# Maturing a Nanobody Against an HNH Nuclease Domain

An arginine in a loop is the landmark of this site. It is positively charged, has other basic residues near it, and lies close to a strand and helix rich in hydrophobic side chains. A binder here has to satisfy both kinds of surface. The target is an HNH nuclease domain-containing protein from Bacillota; HNH domains typically cut nucleic acids. The binder is a nanobody. Its structures and its binding outcomes alike were computed, and none were measured.

Target sequence: MPRKSKNKFNIHGDIISIMREGWEQMAFATYREDYYEELSTHTWTLSNGYPTNATLGGGLHRYMMAKWYGDDVLRDLTEKGYVVDHMNNDHMDCRISNLEFLKHNRNVAKRTVFG
Starting binder sequence: QVQLVESGGGLVQAGGSLRLSCAASGRTDVNFNMGWFRQAQGKEREFVATIRGSDGDTYYTNSVKGRFTISRDDATNTVYLQMNSLKPEDTAIYYCAAVYSAIRYDEDDEDDYLYWGQGTQVTVSS

A model of the two together, with the target as the first chain:
């Protein structure tokens, strides 16, 4: 039997929009047929502002990069000190076009700049 | 799953030219930053040139600027290194290297490249 998610999912072109009651904004991911059923049958919650599912390995941004580049690539880059970064700094926007791998020291410096 | 195959190395006299090729295979659904490193006998591997997959922007080590040109055939994921005005100090094993364009890399840091060819020997005689 298919699992039911507490999120609402819509596909518009290659964009998946993800909503849940109580969220102030949608999350976004990139559509691809091979993982959409898995993604859309799990519940994504907010953890420190990140869409997250523990069964699928944590953050939606990391899930997307694992699906797009491979679990082995994500693991290898994580061991080398890379993080998955949101280029527009919107943690809800996990479309693949908005994600990059960035070495942690560079990402930390970016995050610690005070205005 | 990504394989890099270099070709075009050989023996050439100083002042001559060679063109190296490197074909990436295994993933046609992603874009790569691709570059060349070289290692002379008894020395550490050093950066030569790179081309960014997203925009084609290029970067060269200073000793090859104006003599070497990196270019790419986007349709075949093949990168080329045109080496003109070759000098004996250009003698080295030349390695092709690649990394997904989604990885924010320092162009001259070999640790930021994921995939490596086996190398092709370039020998420049005086």
């Amino acid at each position: 039997m298919p699992r039911k998610s507490k999120n609402k999912f819509n596909i518009h072109g290659d964009i998946i929009s993800i909503m849940r009651e109580g969220w102030e904004q949608m999350a976004f991911a990139t559509y691809r047929e091979d993982y959409y059923e898995e993604l859309s049958t799990h519940t994504w919650t907010l953890s420190n502002g990140y869409p997250t599912n523990a069964t699928l390995g944590g953050g939606l941004h990391r899930y997307m990069m694992a699906k797009w580049y491979g679990d082995d690539v994500l693991r290898d880059l994580t061991e080398k000190g890379y993080v998955v970064d949101h280029m527009n700094n919107d943690h809800m926007d996990c479309r693949i076009s908005n994600l990059e791998f960035l070495k942690h020291n560079r990402n930390v410096a970016k995050r610690t700049v005070f205005g | 799953q990504v394989q890099l195959v270099e070709s075009g190395g050989g023996l050439v006299q100083a002042g001559g030219s060679l063109r190296l090729s490197c074909a990436a295979s295994g993933r046609t659904d992603v874009n790569f930053n691709m570059g060349w490193f070289r290692q002379a006998q008894g020395k550490e591997r050093e950066f030569v040139a790179t081309i960014r997959g997203s925009d084609g922007d290029t970067y060269y080590t200073n000793s090859v600027k104006g003599r070497f040109t990196i270019s790419r055939d986007d349709a075949t994921n093949t990168v080329y290194l045109q080496m003109n005005s070759l000098k004996p100090e250009d003698t080295a094993i030349y390695y092709c290297a690649a990394v997904y364009s989604a990885i924010r890399y320092d162009e001259d840091d070999e640790d930021d490249y994921l995939y490596w060819g086996q190398g092709t020997q370039v020998t420049v005689s005086s």

Numbering is sequential along each chain, not an antibody scheme. The landmark is the target's R106. In the starting model, the binder's third loop (CDR3) placed D106 and D112 against it, and R104 against the target's E100. Y100, A102 and I103 covered hydrophobic residues, while R27 and V30 of the first loop (CDR1) met the target's W68 and Y69. This was the first template.

## The first loop and the hydrophobic patch

Trial 1 combined V30Y/I103A, and the predicted call was improved binding relative to the template. V30 had packed on the target's Y69, and I103 on its L77, Y82 and F101. In the shifted pose, Y30 packed on V73 and A103 kept only Y82. Elsewhere, R27 exchanged its hydrogen bond to the W68 backbone for a salt bridge with D72, and Y100 gained a hydrogen bond to D76. Tyrosine's larger surface may have helped, but the pair cannot be separated. The double mutant became the template.

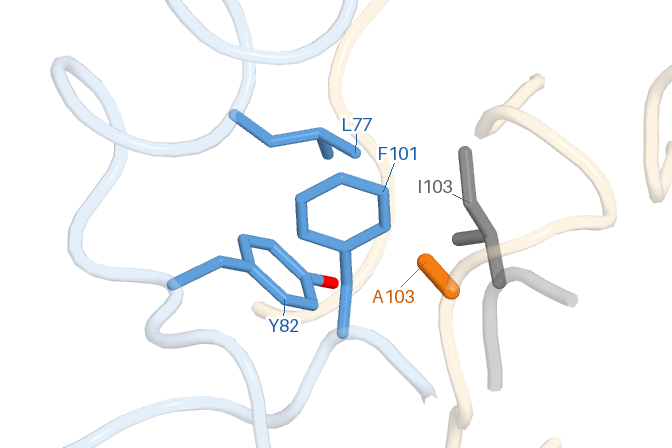
I103A in the binder, with the old side chain in gray, the new one in orange and the target's L77, Y82 and F101 in blue. Throughout, dashed lines are the polar contacts of just the one model drawn; the text counts only contacts that most of the models share.

In trial 2, our model estimated that R104N/L114F diminished binding. R104 had packed on the target's E100 and L102, with a salt bridge to E100. N104 kept the backbone pairing with F101 and the contact with L102, but lost E100. F114 touched the same residues as L114 had: L77, K80 and Y82. The likelier weakness is asparagine, which is shorter than arginine and uncharged. The template stayed as it was.

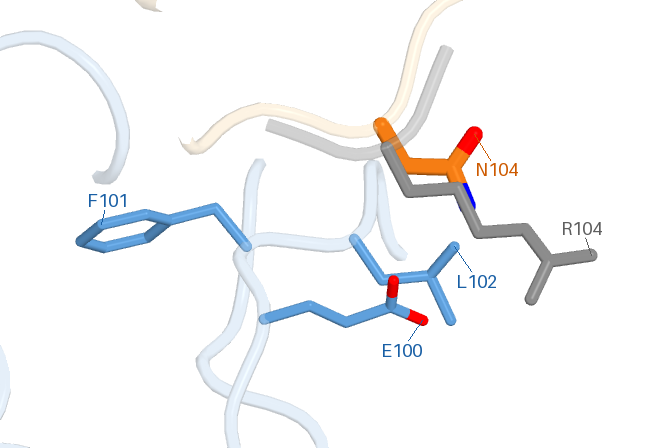
R104N in the binder, beside the target's E100, F101 and L102.

## The acidic residues facing R106

In trial 3, the binder with A103F/D109A was predicted to bind the target far less avidly than the template. A103 had rested on the target's Y82, and D109 had formed a salt bridge with R106. The model found no dependable placement for the variant, so its new contacts cannot be read. One plausible factor is the loss of a negative charge facing R106. The template was retained.

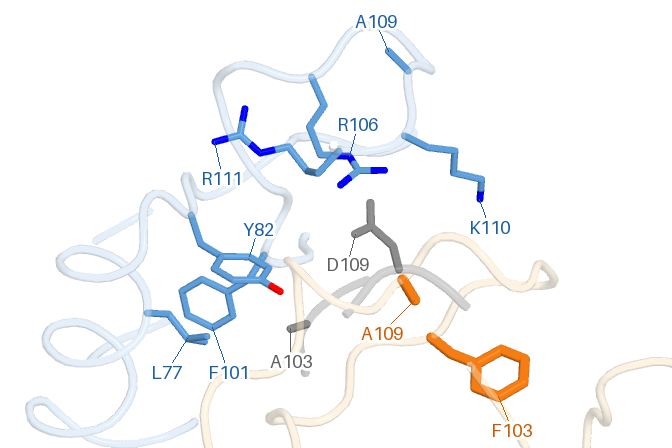
A103F and D109A laid onto the earlier pose, near the target's L77, Y82, F101 and R106.

Introduced into this binder in trial 4, Y100F/D112K was a large predicted setback. Y100 had packed on the target's V73, D76 and L77 and hydrogen-bonded to D76; phenylalanine has no hydroxyl to keep that bond. D112 had formed a salt bridge with R106, where lysine would bring like charge to like. That reversal probably hurt, though the complex was not modelled reliably and the two mutations came together. Neither was carried forward.

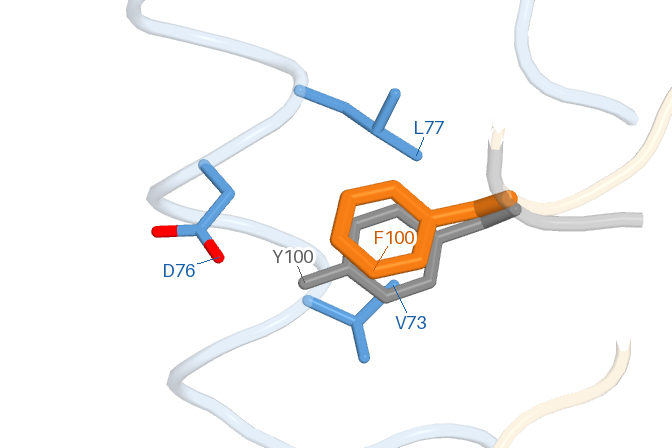
Y100F laid onto the earlier pose, near the target's V73, D76 and L77.

Trial 5 tested Y30E/D106W: if the binder took on both, its engagement with the target would likely be severely impaired. Y30 had packed on the target's V73, and D106 had paired with R106 through a salt bridge. Glutamate puts a charge beside a hydrophobic valine, and tryptophan cannot replace the lost acid, so either could be at fault. Again the pose was uncertain, and the template did not change.

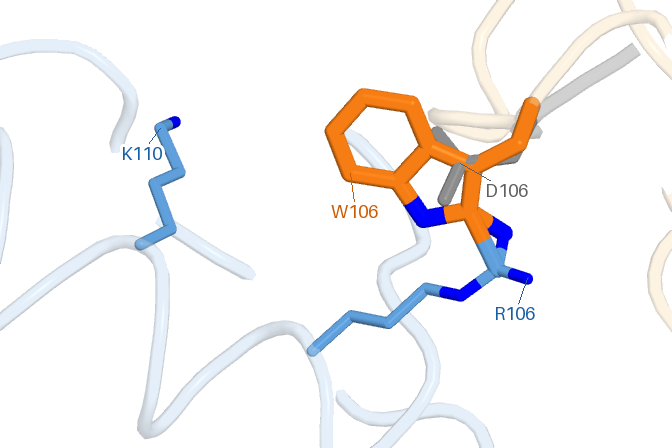
D106W in the binder, with the target's R106 and K110.

Trial 6 joined A103E/L114S, and the predicted call was binding much weakened relative to the template. A103 had packed on the target's Y82, and L114 on L77, K80 and Y82. Both replacements are polar, which probably suits this largely hydrophobic surface poorly. With no trustworthy pose, their separate effects remain unknown. The template held.

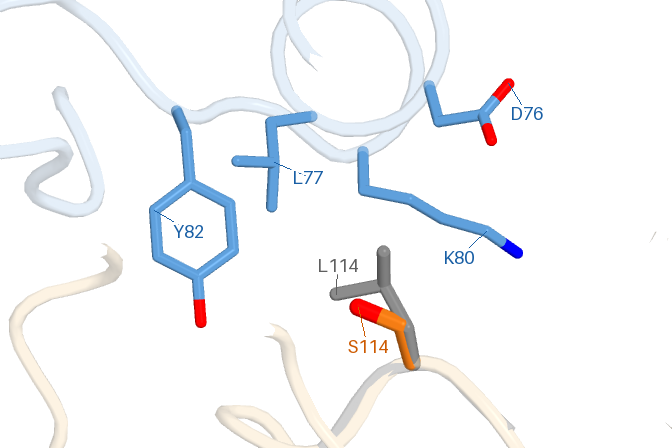
L114S laid onto the earlier pose, near the target's D76, L77, K80 and Y82.

## The strand from E100 to K103

In trial 7, our model estimated that Y30H/A103V/R104V boosted binding by a large margin. The side chain of H30 hydrogen-bonded to the W68 backbone and packed on Y69. V103 reached the target's L77, Y82 and F101, where A103 had met only Y82. V104 gave up the salt bridge with E100, yet still packed on E100 and L102 and kept its backbone pairing with F101. The two valines probably suit this hydrophobic stretch, although the pose also shifted and no single mutation can take the credit. The triple mutant became the template.

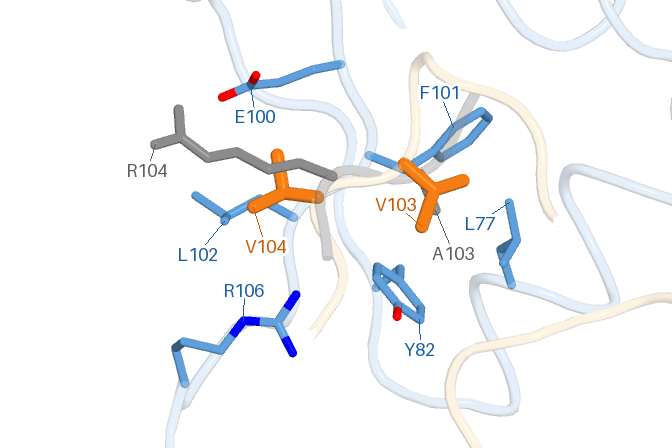
A103V and R104V in the binder, beside the target's L77, Y82, E100, F101, L102 and R106.

In trial 8, the binder with A102G/Y105W was expected to bind the target far less avidly than the template. A102 had packed on the target's Y69; G102 lost that contact but kept the backbone pairing with F101. Position 105 only grazed R106 before and after. The shifted pose also dropped H30's bond to the W68 backbone and D112's bond to Y82. Losing alanine's small side chain may have contributed, but seems a modest cause for so large a fall. The template was unchanged.

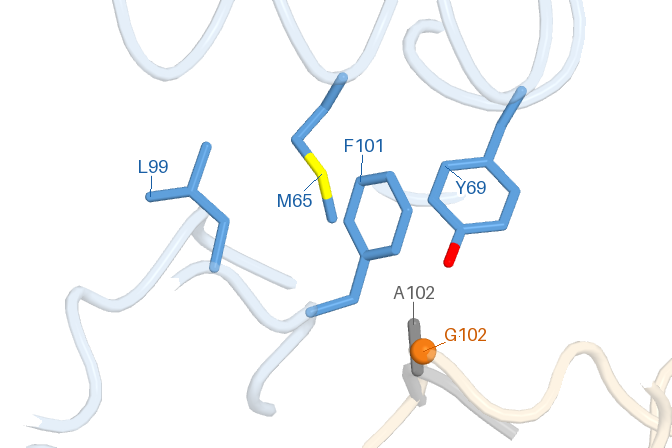
A102G in the binder, near the target's M65, Y69, L99 and F101.

## D112 and its neighbors

Introduced into this binder in trial 9, D112S/L114F/Y115F was predicted to be a severe setback. In the current template, D112 hydrogen-bonded to the target's Y82 and formed salt bridges with K103 and R106. S112 held no lasting contact. F114 packed on L77, K80 and Y82, one residue more than L114 had, while position 115 lost its slight touch on V73. The missing negative charge is the likeliest weakness, though three mutations were made at once. The template remained.

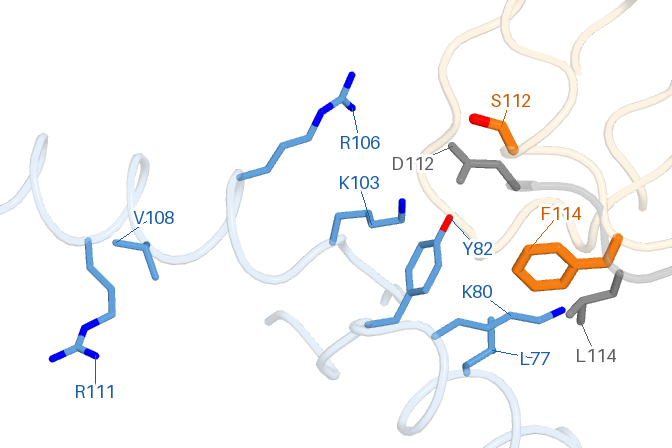
D112S and L114F in the binder, near the target's L77, K80, Y82, K103 and R106.

Trial 10 tried D111A/D112I; if the binder took on both, its engagement would likely be greatly impaired. A111 kept the backbone hydrogen bond to the target's K80. I112 packed on Y82 but had no charge to offer K103 or R106, which probably mattered. Q1 also lost its bond to D72, and L114 its packing on L77. The pair was set aside.

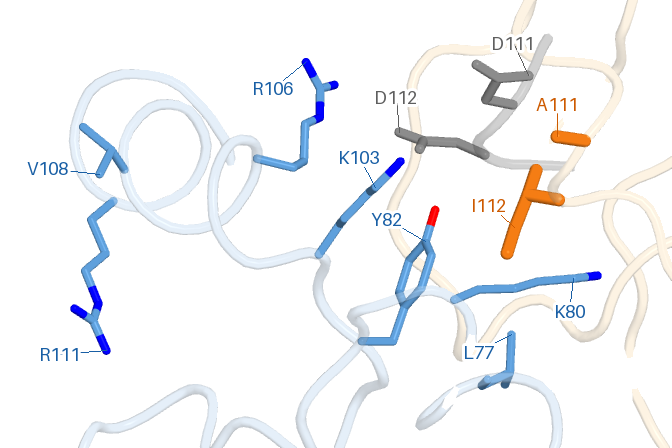
D111A and D112I in the binder, near the target's L77, K80, Y82, K103 and R106.

Trial 11 combined D111N/D112L/L114F, and the predicted call was binding far weaker than the template's. N111 preserved the backbone bond to K80. L112 packed on the target's Y82 without the salt bridges to K103 and R106, and F114 packed on D76 and L77 instead of L77 and K80. An uncharged side chain at 112 again looks like a poor match for two basic residues. The template stood.

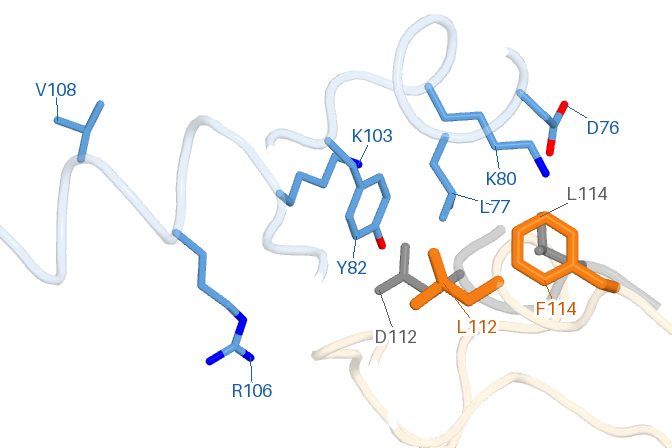
D112L and L114F in the binder, near the target's D76, L77, K80, Y82, K103 and R106.

In trial 12, our model estimated that D112W/Y115M sharply diminished binding. D112 had its bonds to Y82, K103 and R106 to lose, whereas Y115 had made only slight contact with the target's V73. Tryptophan is large and uncharged, so it probably cannot stand in for aspartate here. The variant's pose was too uncertain to say more, and the template carried on.

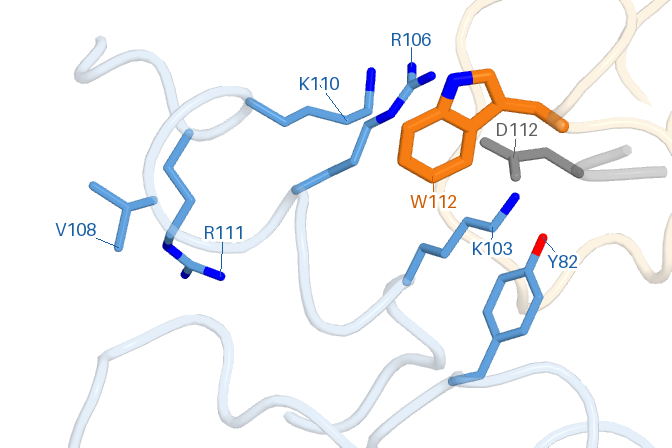
D112W in the binder, near the target's Y82, K103, R106, V108, K110 and R111.

In trial 13, the binder with A102F/D112Q was predicted to bind the target much less avidly than the template. F102 packed on the target's Y69, V73 and F101 but lost the backbone pairing with F101. Q112 kept a backbone hydrogen bond to Y82 and neither salt bridge. The pose moved, and H30 let go of the W68 backbone. Glutamine is polar but uncharged, which may explain part of the drop. Neither mutation was kept.

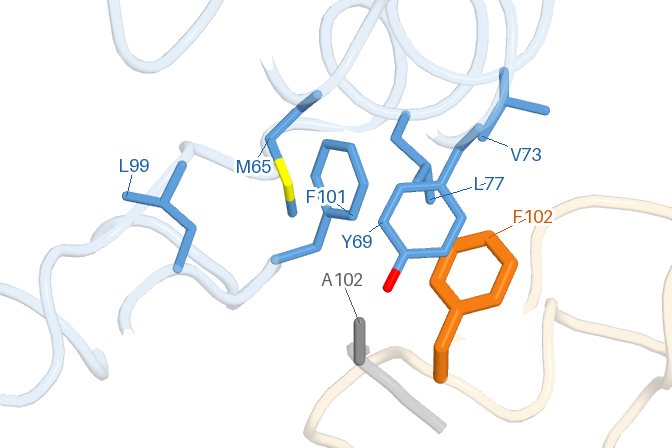
A102F in the binder, near the target's M65, Y69, V73, L77, L99 and F101.

## The edges of the interface

Introduced into this binder in trial 14, R27W/Y115T was a predicted setback, though not an extreme one. R27 had hydrogen-bonded to the Y69 backbone and formed a salt bridge with the target's D72. W27 made no lasting contact, and T115 lost the slight touch on V73. Losing the positive charge opposite D72 is the more likely cause. The template was kept.

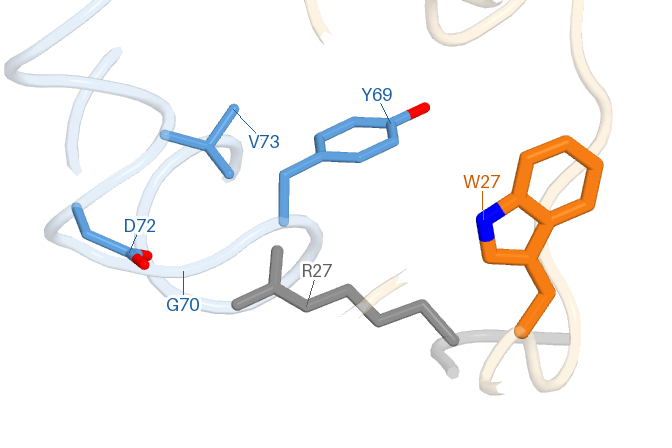
R27W in the binder, near the target's Y69, G70, D72 and V73.

Trial 15 tested Y105I/D106E; if the binder took on both, its engagement with the target would likely be enhanced. Position 105 still only skimmed R106. D106 had done little more in this template, but E106 packed on R106 and formed a salt bridge with it. D111 gained salt bridges with K80 and K103, and R27 a bond to the W68 backbone. Glutamate keeps the negative charge on a longer side chain, which may help it engage arginine. The pair joined the template.

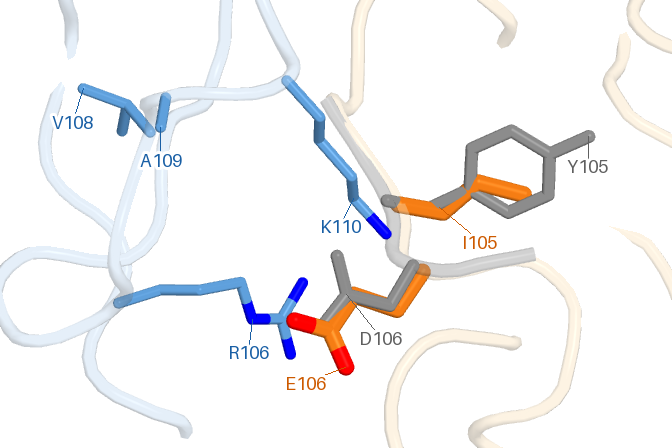
Y105I and D106E in the binder, near the target's R106, V108, A109 and K110.

## The finished binder

The trials ended there, and the last template was the overall best, predicted to bind far better than the starting design. It carries V30H, I103V, R104V, Y105I and D106E.

Final binder sequence: QVQLVESGGGLVQAGGSLRLSCAASGRTDHNFNMGWFRQAQGKEREFVATIRGSDGDTYYTNSVKGRFTISRDDATNTVYLQMNSLKPEDTAIYYCAAVYSAVVIEEDDEDDYLYWGQGTQVTVSS

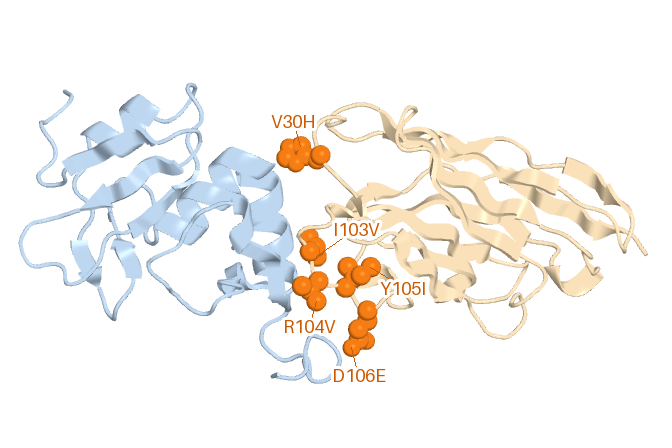
The whole final complex, with the target in pale blue, the binder in pale orange and the side chains that differ from the start as orange spheres.

## What this target wants from a binder

The predictions favor acidic side chains facing the basic residues. D112 is the most consistent case: lysine, serine, isoleucine, leucine, tryptophan and glutamine all came with large predicted losses, though always alongside another mutation. At 106, glutamate appeared in a better design and tryptophan in a much worse one. D109 and D111 are also best left acidic, on thinner evidence.

Facing L77, Y82, F101 and L102, the predictions favor valine at 103 and 104. Phenylalanine and glutamate at 103, and asparagine at 104, came only in weaker designs. The salt bridge from R104 to E100 proved dispensable in the model. A102 is best kept, since both glycine and phenylalanine accompanied large losses, and L114 is safer than phenylalanine or serine.

In the first loop, histidine at 30 and arginine at 27 suit the region around W68, Y69 and D72, while glutamate at 30 is best avoided. Y100 also merits keeping, though its one replacement was tested beside a charge reversal at 112. Position 105 touches too little to explain its effect. Most of these mutations were tested in combination, so single changes would be the natural next check.